# Shaping a minibinder for quinol monooxygenase YgiN

Our target is quinol monooxygenase YgiN, from the Rhizobium/Agrobacterium group: MIEAIFAFRAKPGKEDQLREATLAIVEPTRSEEGCIQFVVLEDTDAPGTFFIRETWRDQAALDAHFAQPYLQELVEIHKQILAEPLKQHTLKVYA

We start from this 63-residue minibinder: SEEEERLAALIRSRLEFIREYLEEQGEEPDDGDILELFEDFYGHFAETKPDLYERVIREFFAQ

Folding the sequences together gives this model.
Amino acid sequence: MIEAIFAFRAKPGKEDQLREATLAIVEPTRSEEGCIQFVVLEDTDAPGTFFIRETWRDQAALDAHFAQPYLQELVEIHKQILAEPLKQHTLKVYA
Amino acid sequence: SEEEERLAALIRSRLEFIREYLEEQGEEPDDGDILELFEDFYGHFAETKPDLYERVIREFFAQ
Repeated sequence: MIEAIFAFRAKPGKEDQLREATLAIVEPTRSEEGCIQFVVLEDTDAPGTFFIRETWRDQAALDAHFAQPYLQELVEIHKQILAEPLKQHTLKVYA
Repeated sequence: SEEEERLAALIRSRLEFIREYLEEQGEEPDDGDILELFEDFYGHFAETKPDLYERVIREFFAQ
């Protein structure tokens, strides 16, 4: 099991665009063979700051996700609208 | 493979973003500055796809 949180934040004025682009990949991502969990979250105190809680069956499944054409399209959008580089936390689950 | 080339393109795009971000902050980033931020995100490829990772990193910084 691969457990991860991705954190990212929109440039000022780009919050809605980032939200829409992020939500657009939810259904195709959840349909991927190795996707166990894919939950999009937004910080209620900081609109435009997002987290994605992800669980993948193994590293090969996560690598296949990164290779999806729709993820490559999202990366190009990120170049225009993210305030800073993405942050990834690969996690160990205790509880 | 087609999957490997899509991964290579993703890696290059993330490296480009980091370089541009650091430059926008008024910095002149060296290779180490860029890799430090990149490896927080995609350093796992060095383990899972070592030949691909090494190739893309080498090519990116050779330019």

The site combines a helical face of the target, including D63, F66, V75 and K79, with a loop and strand running from L82 to Q88. Two binder helices cover it. Every structure and binding effect here is computed rather than measured. Each variant is made from, and compared with, the best design so far, which we call the template.

## 1. S13L

A note on S13L: it leaves predicted affinity about where it is. On the binder's first helix, serine hydrogen-bonds to target E76. Leucine trades that bond for nonpolar contact with V75 and E76, apparently an even exchange. We keep the starting template.

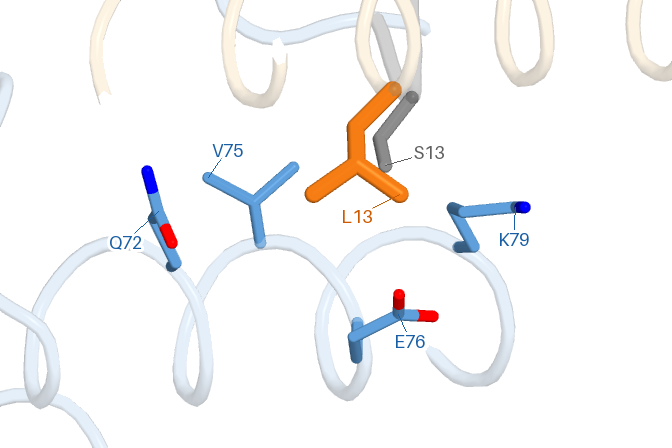
S13L beside target Q72, V75, E76 and K79, with the old side chain gray, the new one orange and the target blue. Each close-up shows one of several predicted models, with close polar atoms joined by dashes; the text counts only contacts that most of the models share.

## 2. L10F/R14Y

In the L10F/R14Y variant, modelled recognition of the target is intact. Phenylalanine keeps leucine's contacts with target F66 and V75 but loses L71. Tyrosine gives up arginine's hydrogen bond to target H78 for one to the L86 backbone. The first helix seems to have room for both rings, but we adopt neither.

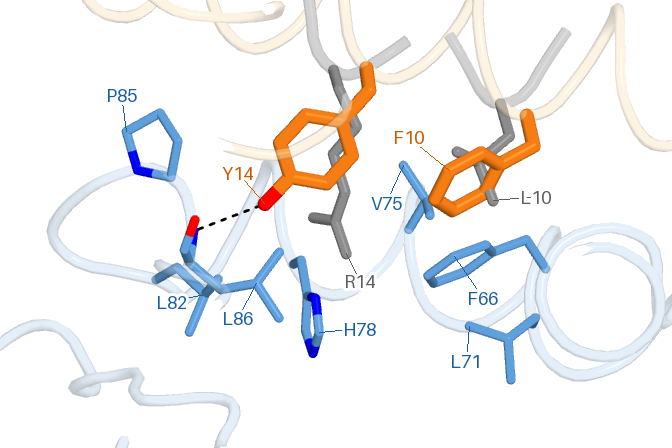
L10F/R14Y among target F66, L71, V75, H78 and L86.

## 3. L7I/Y42F

The predicted outcome of L7I/Y42F for target engagement is essentially no change. Isoleucine stays against target A67 but loses F66. On the second helix, phenylalanine meets F66 as tyrosine does, suggesting the hydroxyl is dispensable in this arrangement. The template stands.

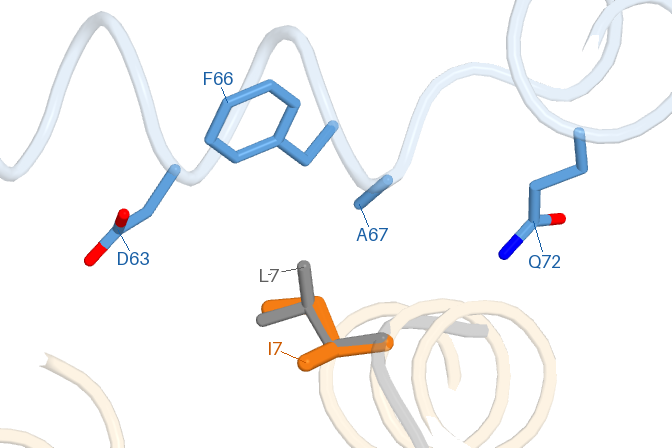
L7I beside target D63, F66, A67 and Q72.

## 4. F17H/F45L

The short version for F17H/F45L: we expect far worse binding. In the template, F17 nestles among target K79, L82, E84 and P85, while F45 rests on D63 and F66. The variant cannot be placed reliably, so we have no new contacts to read. Altering a ring on each helix may remove too much support at once.

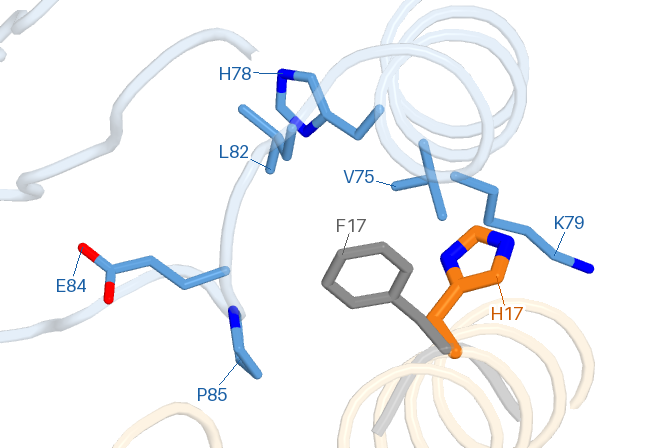
F17H, laid onto the template's pose, near target K79, L82, E84 and P85.

## 5. R6G/F17H

When you put R6G/F17H into the binder, predicted affinity rises. Glycine gives up arginine's hydrogen bonds to target A67 and Q72 and only grazes the surface. Histidine keeps target K79, L82 and P85, exchanging E84 for H78. We cannot divide the credit, but histidine is evidently acceptable at 17 in this company. Both changes enter the template.

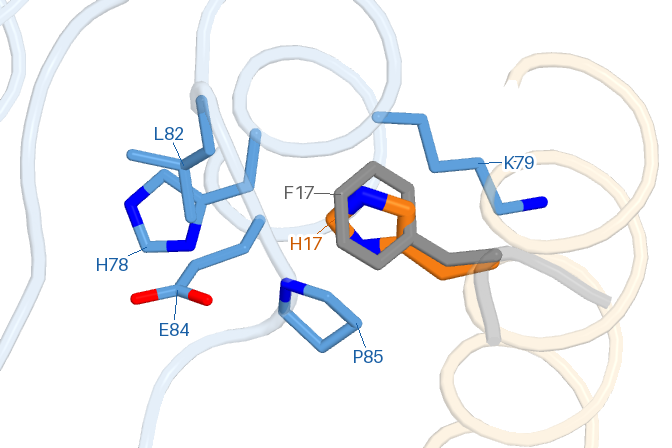
F17H among target H78, K79, L82, E84 and P85.

## 6. D40Y/H44Y

A note on D40Y/H44Y: it weakens predicted affinity. In the new template's second helix, D40 makes a backbone hydrogen bond to target K87, and H44 bonds to Q88. The variant docks differently, with Y40 against target V75, H78 and L86, and Y44 just brushing Q88 and T90. The bulky rings may favor a less useful pose.

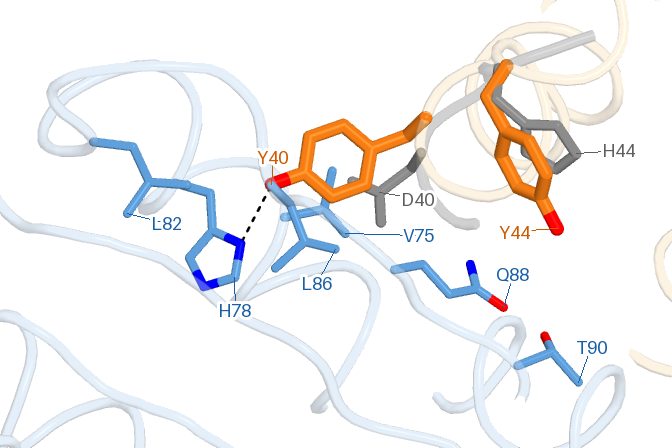
D40Y/H44Y, with the old binder laid onto the new pose, near target V75, H78, L86, Q88 and T90.

## 7. D40E/K49E

In the D40E/K49E variant, modelled recognition is far poorer, with no dependable pose. The template's K49, in a loop, forms a salt bridge with target D63, so glutamate could turn attraction into repulsion. D40E keeps its charge beside target K87 and looks milder, though we cannot separate the two.

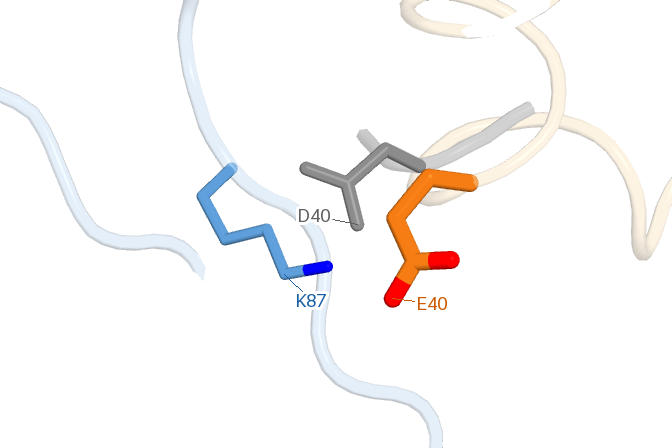
D40E, laid onto the template's pose, beside target K87.

## 8. E3D/L7G

The predicted outcome of E3D/L7G for engagement is a large loss. Early in the first helix, E3 touches target A67, and L7 covers D63, F66 and A67. The variant has no trustworthy placement. Glycine removes leucine's nonpolar surface and tends to loosen helices, a plausible cause, although the shorter acid may contribute.

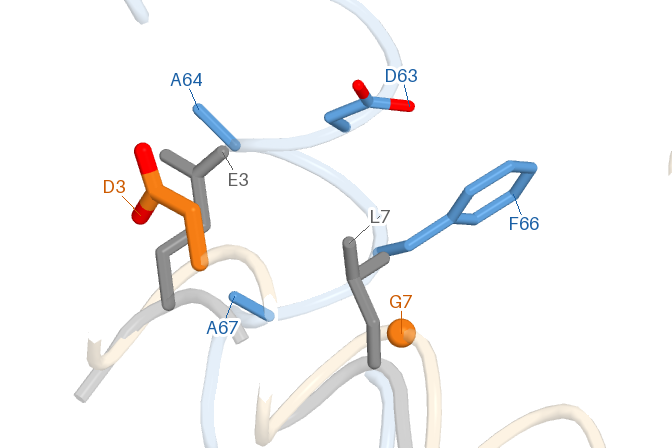
E3D/L7G beside target D63, A64, F66 and A67.

## 9. E16W/Y42V

The short version for E16W/Y42V: worse predicted binding. Tryptophan replaces E16's salt bridge to target K79 with a glancing touch. In this template Y42 lies against target L86 and bonds to its backbone, whereas valine makes no lasting contact. Either loss could explain the result.

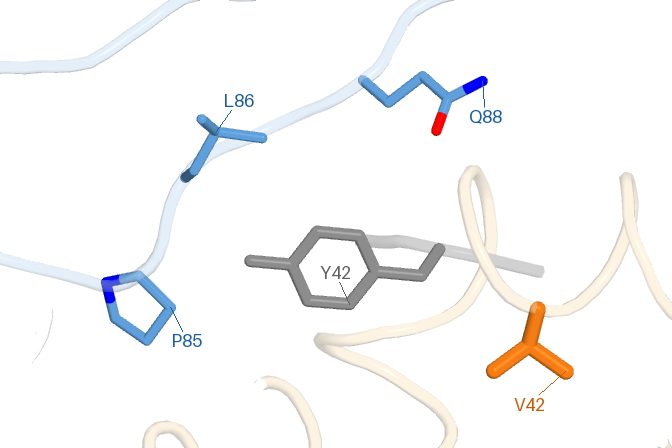
Y42V beside target P85, L86 and Q88.

## 10. F41H

Put F41H into the binder, and computed affinity rises. Both rings, on the second helix, lie against target P85 and K87, and the backbone hydrogen bond with Q88 persists. Next door, binder D40 gains a salt bridge to K87. Perhaps the smaller, more polar ring suits this strand edge and lets that pair form. H41 joins the template.

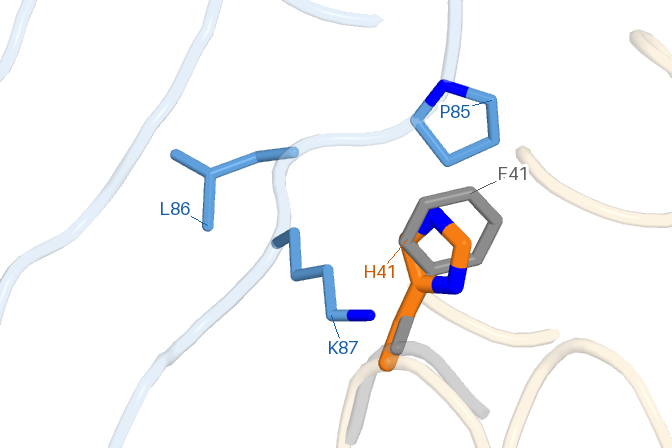
F41H against target P85, L86 and K87.

## 11. T48V

A note on T48V: predicted affinity stays about the same. Late in the second helix, threonine and the similarly shaped valine both touch target Q59. The hydroxyl seems to add little here, and we keep threonine.

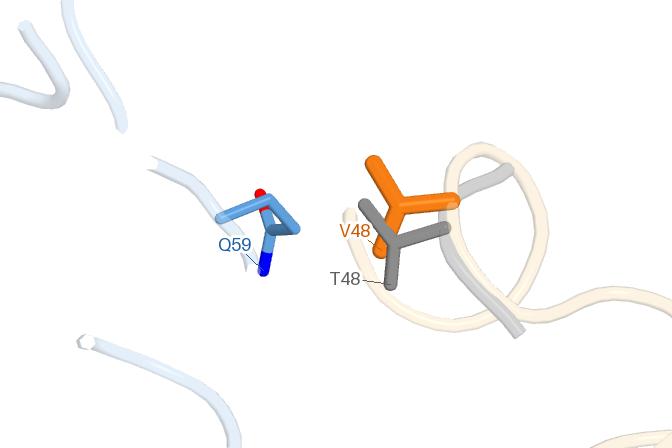
T48V beside target Q59.

## 12. L10K/R14K

In the L10K/R14K variant, predicted recognition is far poorer, and the pose is unresolved. The template's L10 sits against target F66 and V75, while R14 only skims the target. Burying lysine's charge on that nonpolar patch is the likelier problem, though neither change is tested alone.

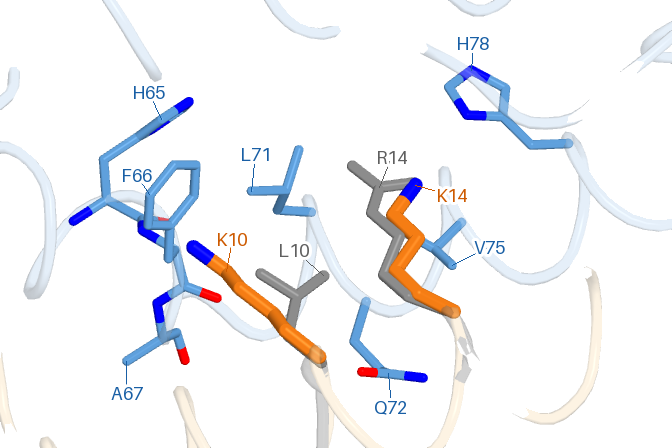
L10K/R14K, laid onto the template's pose, near target F66, L71, Q72, V75 and H78.

## 13. L7Y/T48N

For L7Y/T48N, the computed outcome is no real change in engagement. Tyrosine covers target D63 and F66 as leucine does. Asparagine keeps the contact with target Q59 and adds a hydrogen bond to D63. Such bonds compete with water, which may limit their value. The template stays.

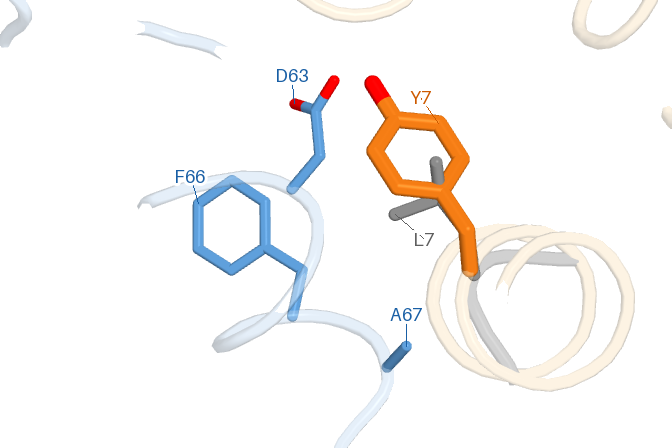
L7Y against target D63, F66 and A67.

## 14. E16D/H41W

The short version for E16D/H41W: we expect worse binding. Aspartate preserves the salt bridge to target K79. Tryptophan still meets target P85 and K87, but the backbone bond with Q88 disappears. Since phenylalanine and histidine both allow that bond, the larger ring may be pushing the backbones apart, though E16D could share the cost.

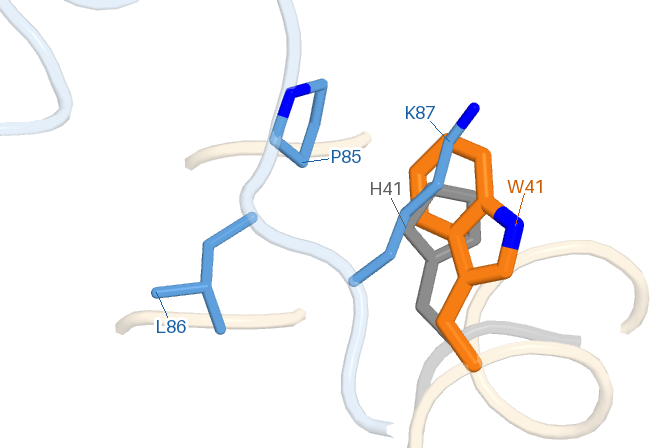
H41W beside target P85, L86 and K87.

## 15. L10A/F45L

When you put L10A/F45L into the binder, predicted affinity falls. Both smaller residues still reach target F66, but alanine loses V75. Binder L7 also slips off F66, and K49 loses its salt bridge to target D63. Thinner coverage of the nonpolar patch is a reasonable explanation.

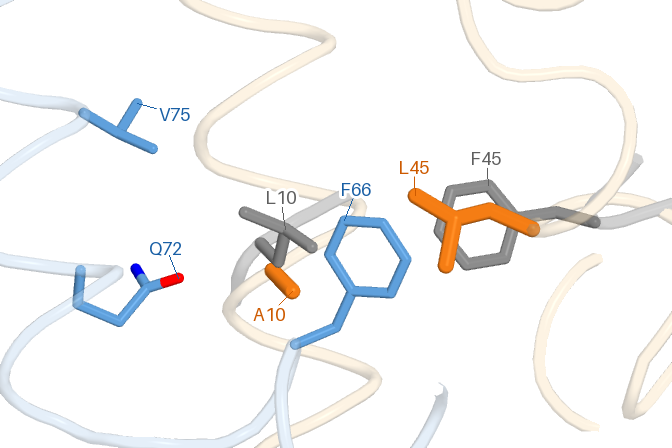
L10A/F45L around target F66, Q72 and V75.

## 16. A9Y/H44E

A note on A9Y/H44E: it improves predicted affinity. On the first helix, alanine hardly reaches target Q72, while tyrosine lies along Q72 and E76 and hydrogen-bonds to E76. Glutamate gives up H44's contact with target F66 and its bond to Q88, and binder H41 gains a bond to the L86 backbone. The tyrosine is an appealing explanation, but it is not isolated. Both changes enter the template.

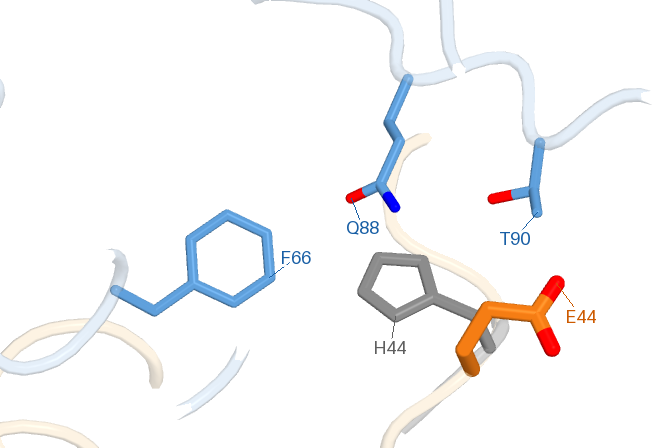
H44E near target F66, Q88 and T90.

## 17. Y42L

In the Y42L variant, modelled recognition is far poorer, and no reliable pose emerges. Here a single change is responsible. Tyrosine rests on target L86 and bonds to its backbone, and leucine has neither its ring nor its hydroxyl. A need for an aromatic residue would also fit the valine and phenylalanine variants, although phenylalanine is tested only in the starting arrangement, facing target F66.

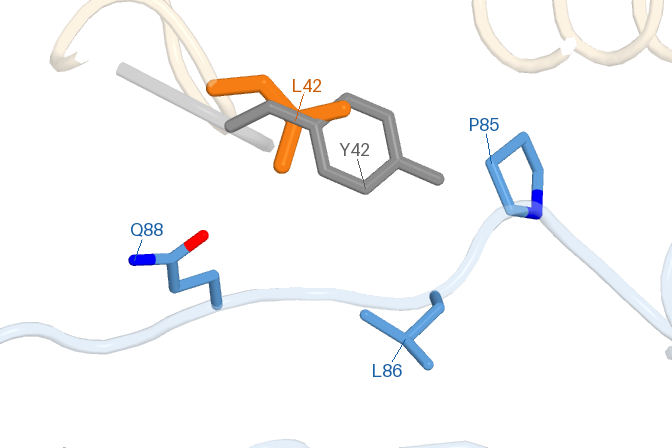
Y42L, laid onto the template's pose, beside target P85, L86 and Q88.

## 18. R14Q/Y21W

The predicted outcome of R14Q/Y21W is little change in engagement. Glutamine loses arginine's faint contacts. Farther along the first helix, tryptophan keeps tyrosine's place on target E84 and P85 and adds a bond to the A83 backbone. Binder Y42 loses its bond to target L86, perhaps offsetting that gain. Neither change is kept.

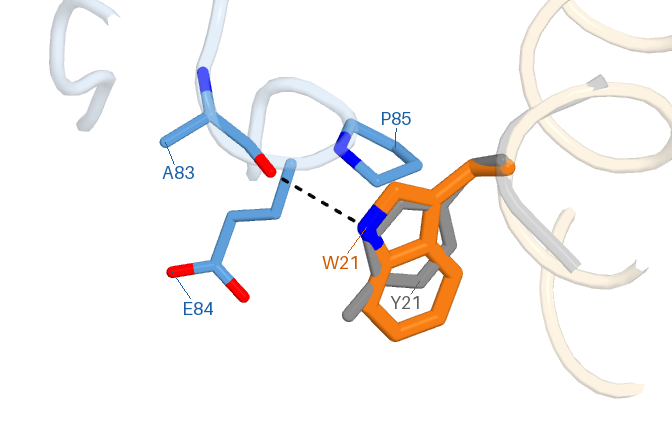
Y21W beside target A83, E84 and P85.

## 19. R14Q/E44T

The short version for R14Q/E44T: we expect much the same binding. Both original residues only brush the target, and neither replacement holds a contact. Binder Y42 again loses its bond to target L86 without evident cost, hinting that its ring matters more than that bond. The template stays.

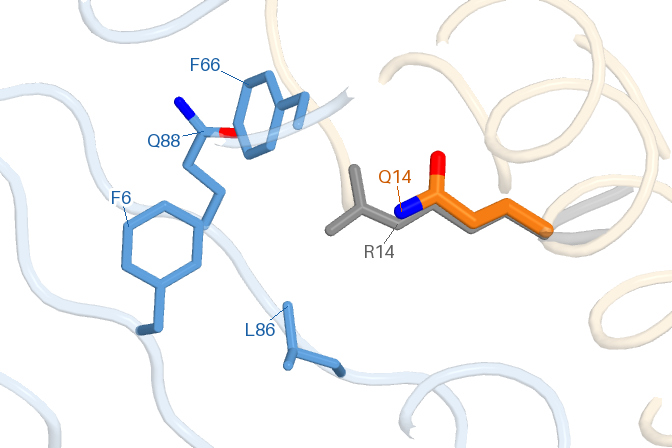
R14Q near target F6, F66, L86 and Q88.

## The resulting design

The best design carries R6G/A9Y/F17H/F41H/H44E: SEEEEGLAYLIRSRLEHIREYLEEQGEEPDDGDILELFEDHYGEFAETKPDLYERVIREFFAQ

It is predicted to bind far better than the starting design, and its interface is modelled with confidence.

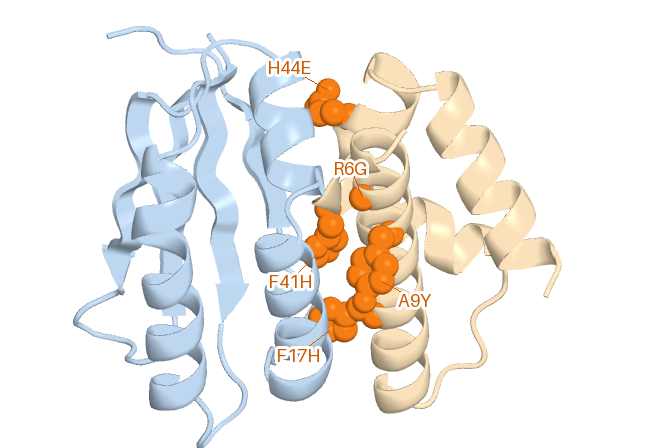
The whole final complex, with the target pale blue, the binder pale orange and side chains that differ from the start as orange spheres.

So what does this target want? The predictions favor substantial nonpolar side chains at binder positions 7, 10 and 45, together covering target F66 and V75. Along the target's P85 to Q88 stretch, they favor an aromatic residue at 42, with tyrosine best supported, and histidine at 41, whose backbone pairs with Q88. Those two preferences draw on single changes, so they are our firmest.

Around that core, the favored design matches charges: binder E16 with target K79, D40 with K87, and K49 with D63. It also sets Y9 against target Q72 and E76, H17 against K79 and L82, and a ring at 21 over E84 and P85. Binder positions 13, 14 and 48 appear more forgiving, and 44 accepts glutamate or threonine.

The predictions argue against an aliphatic residue at 42. With less certainty, because the changes come in pairs, they also discourage glycine at 7, lysine or alanine at 10, leucine at 45, tryptophan at 16 or 41, tyrosines at both 40 and 44, and a negative charge at 49.